Designing a minibinder against an MmcQ/YjbR family protein

The target is an MmcQ/YjbR family DNA-binding protein, shown here as a sequence that may be just one domain of it.

Target sequence: MNAKDFRRIALRMEGAEEGSHMGAVDFRVGGRIFATLAHEKEGYGNLMLTPEQQAAFVAELPEVFLPVHGGWGKNGATHVRLAIVTEDVLEGALRTAWKLRIEKSSKTGKKVSMKKGGLRKARTRQKPMMDCLP

Its site spans strand residues such as His21, Asp26, Ile33 and Met48, loop residues such as Met22 and His39, and helical residues such as Trp72 and Arg101. The binder is a helical protein of 69 residues.

Starting design: QRLSKEEMLEILVEYVRRYGSKDPEVREVLGDAAANYDDRSIRRKLSGMSEPELLSLAFMLADKYDDNQ

The two are predicted to dock like this:
């Protein structure tokens, strides 16, 4: 796959819109970024995942998926190697990132409905609480 | 159109000054510069980073703190 394929598949997601930040292409749903091409020069697409989702993708296909370096990666941001990823794998990964933003931004979504005790925050861990130590 | 490294630095120094003093991962990147929050020290530290690292920092900050974009 290449950056053009990544863009094409990202825009298949319902409500997905193309944007930019720092001159780099991003993909948004509900105003929130779920994917980017910020590292396309390095051969990567980027996915905004939870740390748990990142770990699952990296464990299943470690040659395709790897954490972004630093704090962004600690929060679940994940590179996908465009040169070797297949369309089916890429679409599944992009849908996972998109779904995460839909669930978080939805006020009446299944995740919101099930947070009766505030317990459904695991997929949207945005604060790296224990990652701030040196 | 991808920004130059210098254009990235101009914007990122502002983002880091505005938000980074409260972010533990930005503090980790800045080290001693975070203690002073000095624009000159912040720029110096950021200028030692690669473009991919600067973009990672920029998107992390946008994701955490940019509720308008």
């Amino acid at each position: 796959m290449n950056a053009k394929d990544f863009r094409r598949i990202a825009l298949r997601m319902e409500g997905a819109e193309e944007g930019s930040h720092m001159g780099a292409v991003d993909f948004r749903v509900g105003g929130r970024i779920f994917a980017t091409l910020a590292h396309e020069k390095e051969g990567y697409g980027n996915l905004m995942l939870t740390p748990e989702q990142q770990a699952a993708f990296v464990a299943e296909l470690p040659e395709v998926f790897l954490p972004v370096h630093g704090g962004w990666g600690k929060n679940g941001a994940t590179h996908v190697r465009l040169a070797i990823v297949t369309e089916d794998v890429l679409e599944g990964a992009l849908r996972t990132a998109w779904k995460l933003r839909i669930e978080k931004s939805s006020k009446t979504g299944k995740k919101v409905s099930m947070k009766k005790g505030g317990l459904r925050k695991a997929r949207t861990r945005q604060k790296p609480m224990m990652d701030c130590l040196p | 159109q991808r920004l130059s490294k210098e254009e990235m630095l101009e914007i990122l120094v502002e983002y880091v000054r505005r938000y980074g003093s409260k972010d533990p991962e930005v503090r980790e990147v800045l080290g001693d510069a975070a203690a002073n929050y000095d624009d000159r020290s912040i720029r110096r530290k950021l200028s030692g980073m690669s473009e991919p690292e600067l973009l990672s920092l920029a998107f992390m900050l946008a994701d955490k703190y940019d509720d308008n974009q």

All structures and binding effects here are computed, and none comes from an experiment. Every mutation is in the binder, and each variant is built on and compared with the working design, the best so far.

Q: In the binder's fourth helix, Leu55 rests on target Ala38, and Met60 on target Gly71 and Trp72. What does Leu55Thr + Met60Leu do?

A: Predicted affinity falls, and no reliable pose emerges. Threonine is smaller, more polar and less suited to a helix, while leucine lacks methionine's reach. Either change could be responsible.

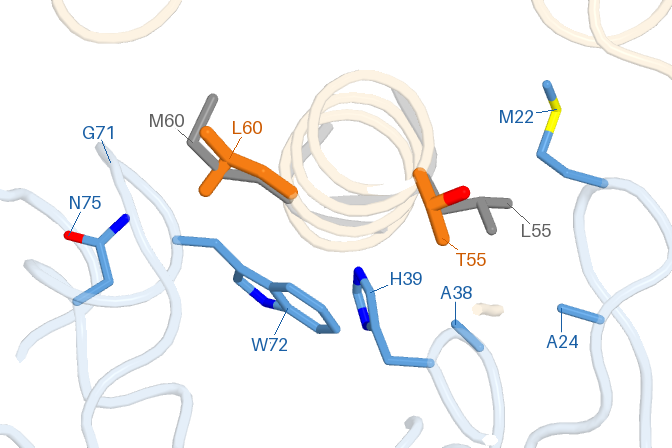
Leu55Thr + Met60Leu near target Ala38, Gly71 and Trp72, with old side chains gray, new ones orange and target residues blue. The close-ups each come from a single predicted structure, whose polar contacts are dashed; some don't hold up in repeat predictions, and the text doesn't count them.

Q: Binder Ala35 lies in a loop and has no lasting contact with the target. What follows from Ala35Phe?

A: Predicted affinity holds about level. The pose shifts, but the new ring also finds no steady partner, which probably explains why it adds nothing.

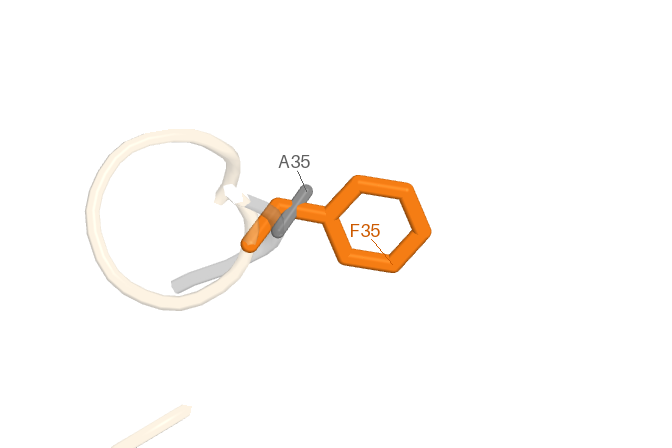
Ala35Phe, with no target residue near enough to draw.

Q: Ser56, in the fourth helix, hydrogen-bonds to target His39. How does Ser56Pro fare?

A: Predicted affinity falls steeply, leaving the binder's placement uncertain. Proline has neither serine's hydroxyl nor a backbone NH, so it likely both removes the bond and distorts the helix.

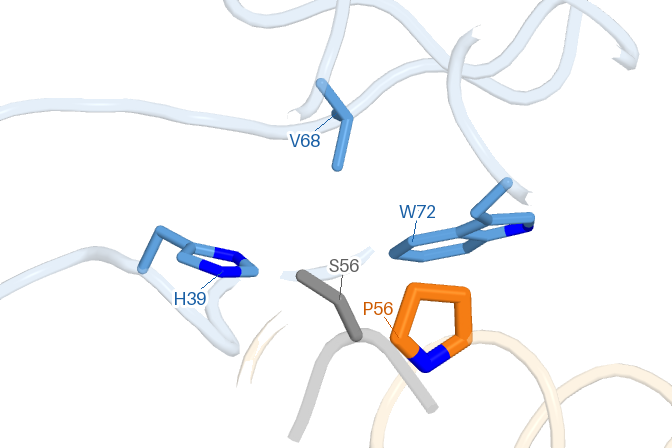
Ser56Pro beside target His39, Val68 and Trp72.

Q: Arg2, in the binder's opening loop, lies against target Lys41, which is also positive. What about Arg2Asn?

A: There is little change in predicted affinity. Asn2 only grazes target Gly23. Relief from charge repulsion may be offset by lost packing.

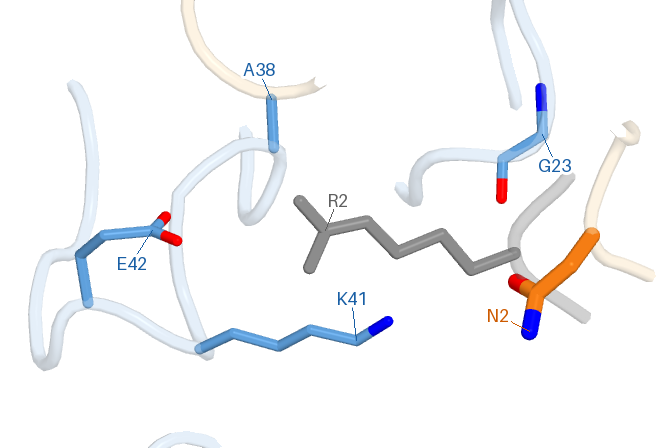
Arg2Asn near target Gly23, Lys41 and Glu42.

Q: Leu12, in the first helix, touches target Met22. Asp63, in the fourth, lies against target Met48 and forms a salt bridge with Arg101. What does Leu12Ala + Asp63Asn bring?

A: A large fall in predicted affinity, with no dependable pose. Alanine removes hydrophobic bulk, and asparagine removes a charge without adding a nonpolar surface. Their effects cannot be separated here.

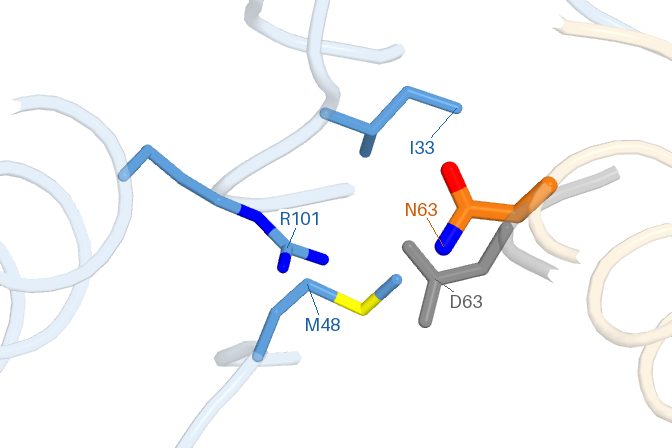
Asp63Asn with target Ile33, Met48 and Arg101.

Q: Glu25, in the second helix, rests on target Gly71, and Leu55 on target Ala38. What happens with Glu25Lys + Leu55Gly?

A: Predicted affinity falls sharply, and the complex cannot be modelled with confidence. Lysine may be repelled by nearby target Lys74, while glycine may weaken both the packing and the helix.

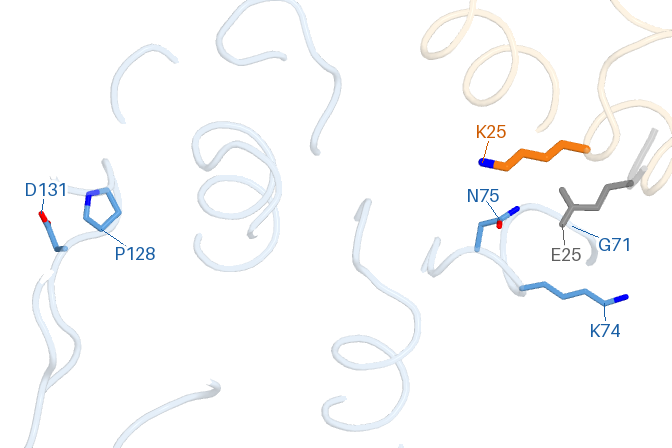
Glu25Lys near target Gly71, Lys74 and Asn75.

Q: In the fourth helix, Glu53 has no steady partner, while Phe59 nestles among target His21, Ala24, Asp26, Ile33, Thr36, Ala38 and Trp72. What does Glu53Asp + Phe59Tyr do?

A: Predicted affinity rises, and this becomes the working design. Tyr59 keeps the ring's packing and hydrogen-bonds to target Asp26 and the backbone of His21 and Ala24. Asp53 bonds to target His69, and binder Ser56 now touches target Trp72. Tyrosine seems suited to this partly polar pocket, but either mutation may supply the gain.

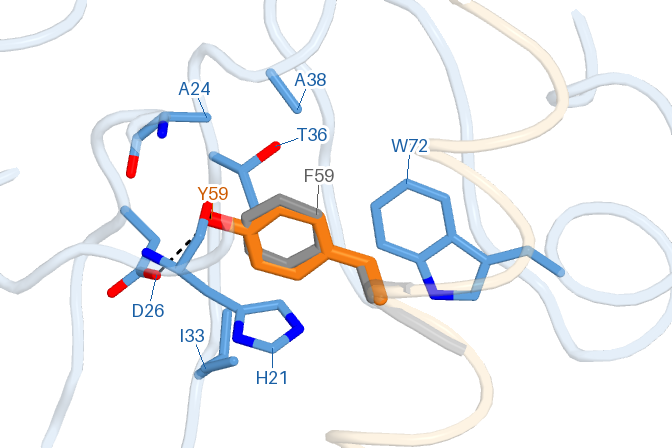
Phe59Tyr among target His21, Asp26, Ile33, Thr36 and Trp72.

Q: Tyr15, in the first helix, leans on target His21. How does Tyr15Gly compare?

A: Predicted affinity rises, so Gly15 joins Asp53 and Tyr59 in the working design. Glycine makes no steady target contact, so the contacts do not explain the gain. Perhaps removing the ring lets its neighbors settle better.

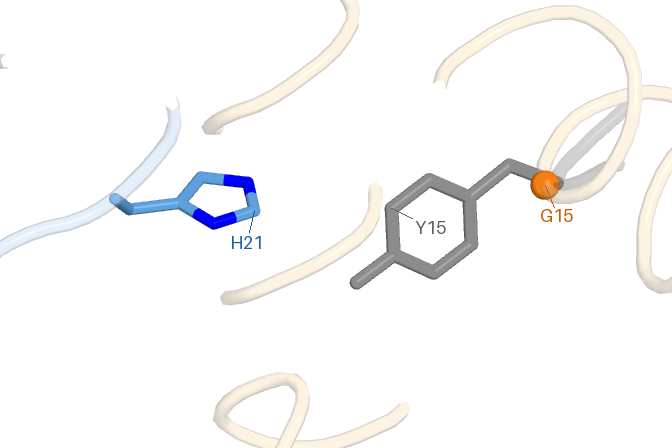
Tyr15Gly beside target His21.

Q: Ala62, in the fourth helix, also touches target His21. What comes of Ala62Tyr?

A: Predicted affinity barely moves. Tyr62 packs against target His21, Arg28 and Ile33 and hydrogen-bonds to Arg28, while binder Leu12 loses touch with target Met22. Gains and losses may cancel, and alanine stays.

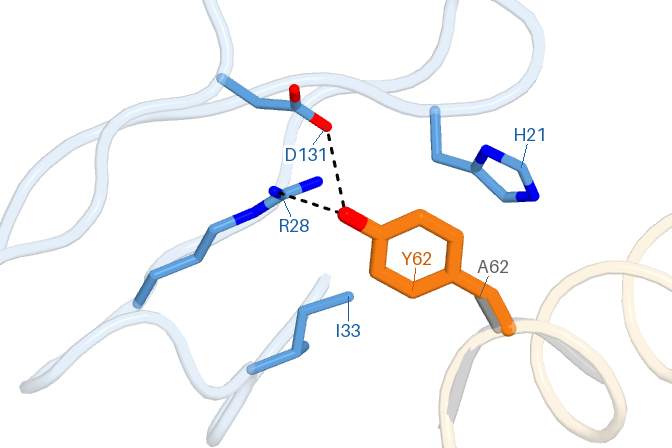
Ala62Tyr with target His21, Arg28 and Ile33.

Q: Leu3, in the opening loop, lies against target Met22, and their backbones share a hydrogen bond. What does Leu3Phe change?

A: It leaves predicted affinity about the same. Phe3 keeps those contacts and reaches target Gly23, but binder Arg2 stops packing against target Lys41. The backbone bond apparently accommodates either side chain.

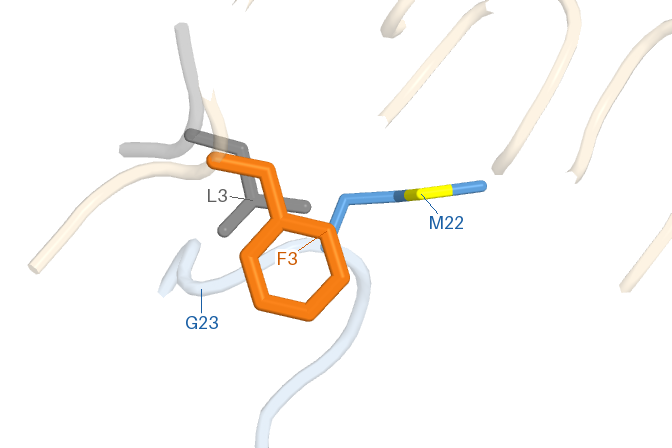
Leu3Phe beside target Met22 and Gly23.

Q: Arg2, still beside target Lys41, now forms a salt bridge with target Glu42 and bonds to the backbone of Ala38. Tyr59 fills the pocket at target Asp26. What about Arg2Met + Tyr59Lys?

A: Predicted affinity falls a long way, and no trustworthy pose remains. Since position 2 tolerated asparagine earlier, Lys59 is the likelier cause, though it is not tested alone. A flexible, charged chain is a poor substitute for a flat ring.

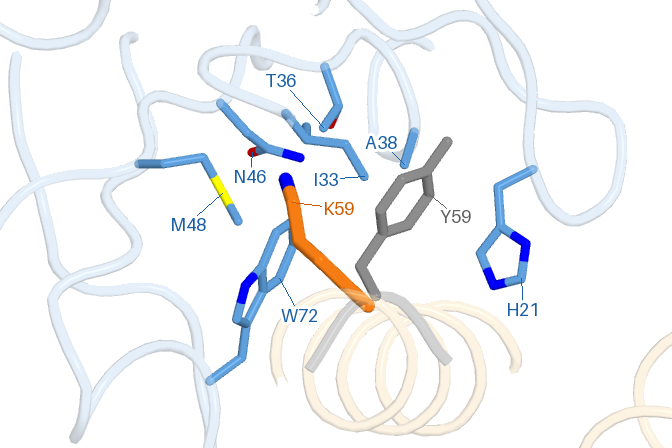
Tyr59Lys among target His21, Ile33, Thr36 and Trp72.

Q: Leu3 and the first helix's Ile11 both touch target Met22, Leu3 also through its backbone bond. How does Leu3Met + Ile11Leu fare?

A: Predicted affinity falls. Both new residues still touch Met22, but the backbone bond disappears, binder Leu55 loses its contact with Met22, and binder Arg2 comes off target Lys41. Shape seems to matter here as well as hydrophobicity.

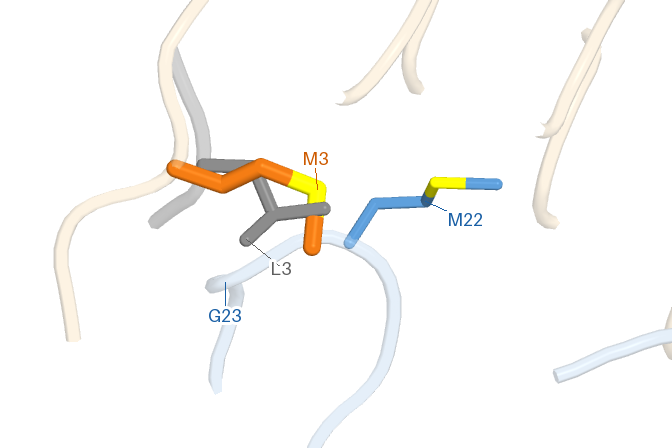
Leu3Met near target Met22 and Gly23.

Q: Leu12 sits against target Met22. What is the effect of Leu12Lys?

A: The fall in predicted affinity is large. Lys12 still reaches Met22, but binder Leu55 no longer does. A charge probably disrupts this hydrophobic cluster or the binder's own core. The earlier variant with Ala12 also fits a need for nonpolar bulk.

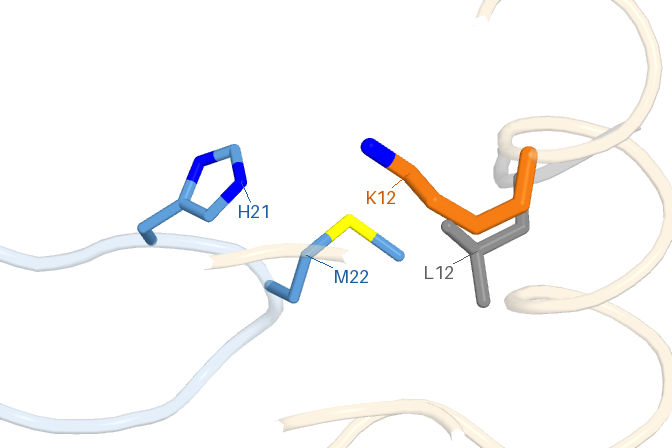
Leu12Lys beside target His21 and Met22.

Q: Asp63 touches target Met48 and pairs with target Arg101. What does Asp63Met do?

A: Predicted affinity rises, and Met63 enters the working design. It gives up the salt bridge and packs against target Met48 and Trp72. Binder Gln69 gains hydrogen bonds to the backbone of target Gly31 and Ile33, while binder Leu12 leaves target Met22 and Tyr59 loses its bond to target His21. Nonpolar packing appears to be worth more here than the charge pair.

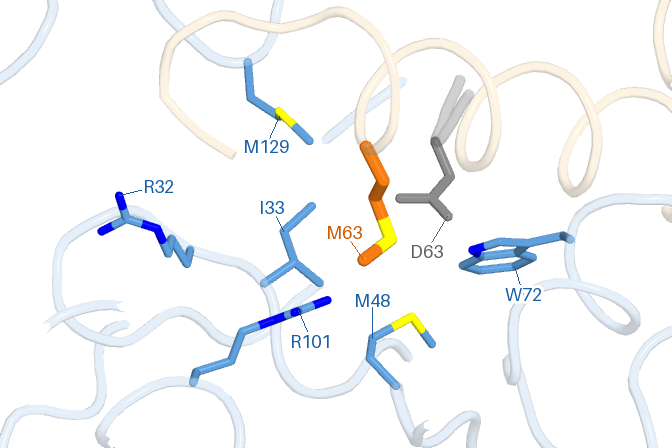
Asp63Met with target Met48, Trp72 and Arg101.

Q: Ile11 touches target Met22, and Met63 lies against target Met48 and Trp72. What follows from Ile11Lys + Met63Glu?

A: Predicted affinity falls. Lys11 still touches Met22, and Glu63 keeps Met48, bonds to Trp72 and restores the bridge to target Arg101. The Leu12 and Tyr59 contacts return, but Gln69 loses its bonds. Both mutations put charges against nonpolar surfaces, so either may be at fault.

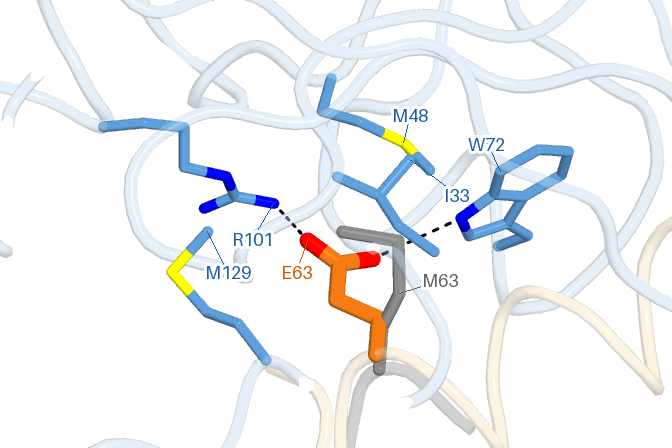
Met63Glu with target Met48, Trp72 and Arg101.

Q: Tyr65, in the fourth helix, has no steady contact with the target. How does Tyr65Lys compare?

A: Predicted affinity falls heavily, although Lys65 has no steady contact either. Binder Glu25 trades target Gly71 and Lys74 for Asn75, Gln69 loses its bond to target Gly31, and Leu12 regains target Met22. The effect looks indirect, perhaps because the tyrosine supports the binder's fold.

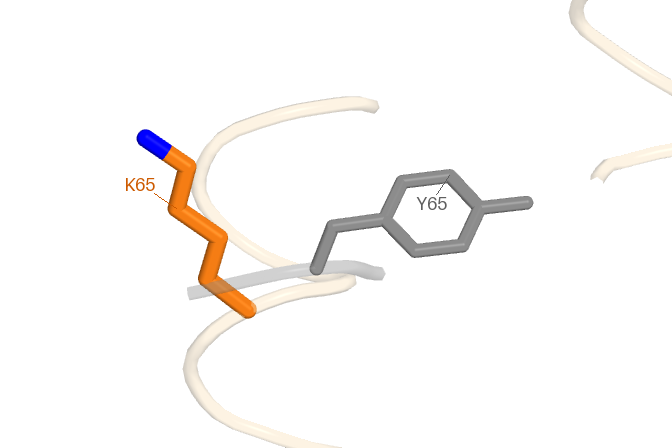
Tyr65Lys, with no target residue close enough to show.

Q: Arg2 now contacts target Gly23, Lys41 and Glu42, while Glu25 rests on target Gly71 and pairs with Lys74. What does Arg2Ala + Glu25Asp bring?

A: No clear change in predicted affinity. Ala2 has no lasting contact, and Asp25 keeps Gly71 but bonds to target Asn75 in place of Lys74. At target Met22, binder Leu12 returns, Leu55 leaves and Leu3 loses its backbone bond. Both salt bridges seem dispensable, and the working design stays as it is.

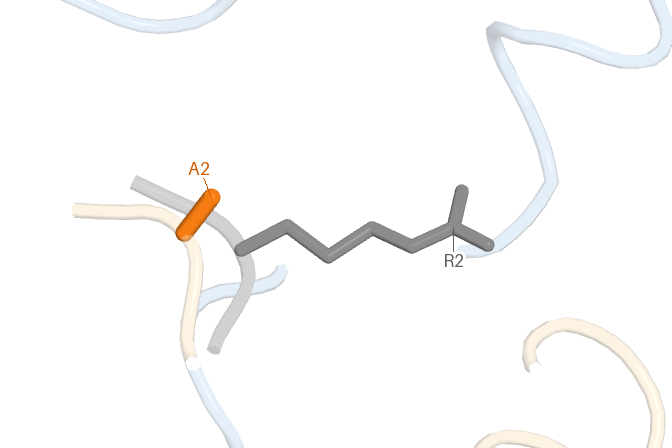
Arg2Ala, with no target residue within drawing range.

Q: Asp66, in the loop after the fourth helix, has no steady target partner. What about Asp66Tyr?

A: Predicted affinity falls. Tyr66 finds no partner either, while binder Leu12 regains target Met22 and Tyr59 its bond to target His21. These contacts do not account for the loss.

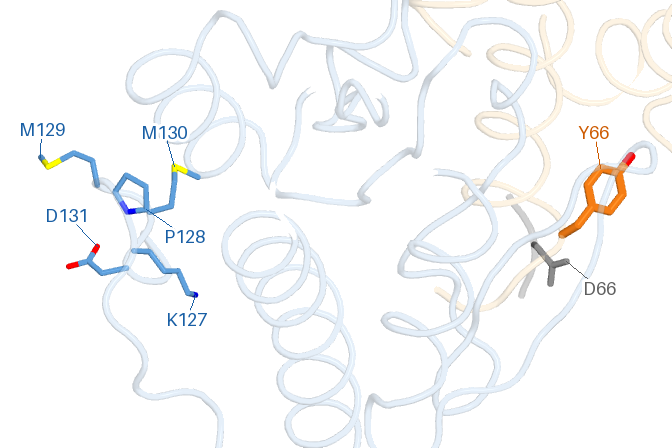
Asp66Tyr near target Lys127, Pro128, Met129, Met130 and Asp131.

The best design overall carries Tyr15Gly + Glu53Asp + Phe59Tyr + Asp63Met. Its predicted affinity is far above that of the starting design, and its interface is modelled with confidence.

Final design: QRLSKEEMLEILVEGVRRYGSKDPEVREVLGDAAANYDDRSIRRKLSGMSEPDLLSLAYMLAMKYDDNQ

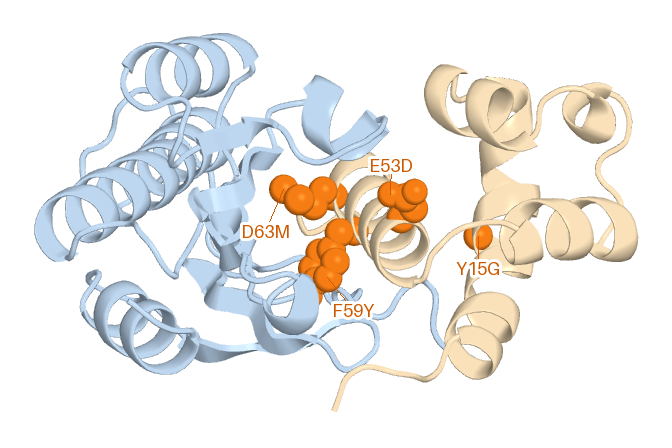
The final complex, with the target pale blue, the binder pale orange and side chains changed from the start as orange spheres.

The predictions favor an interface carried by the binder's fourth helix. They favor an aromatic ring at position 59, with tyrosine able to bond to target Asp26, and methionines at 60 and 63 against target Trp72. Small polar residues, Asp53 and Ser56, meet target His69 and His39. Around target Met22 they favor well-fitted hydrophobic side chains, as in binder Leu3, Met8, Ile11 and Leu55, with Leu12 close by. Position 15 does better with glycine than tyrosine, position 25 accepts either acidic residue, and position 2 is fairly permissive.

The predictions argue against proline at 56 and lysine at 12 and, less certainly because other mutations came with them, against charges at 11 or 59, lysine at 25 and small residues at 55. They also favor keeping Tyr65 and Asp66, though neither steadily touches the target. Extra contacts or salt bridges alone do not ensure higher predicted affinity.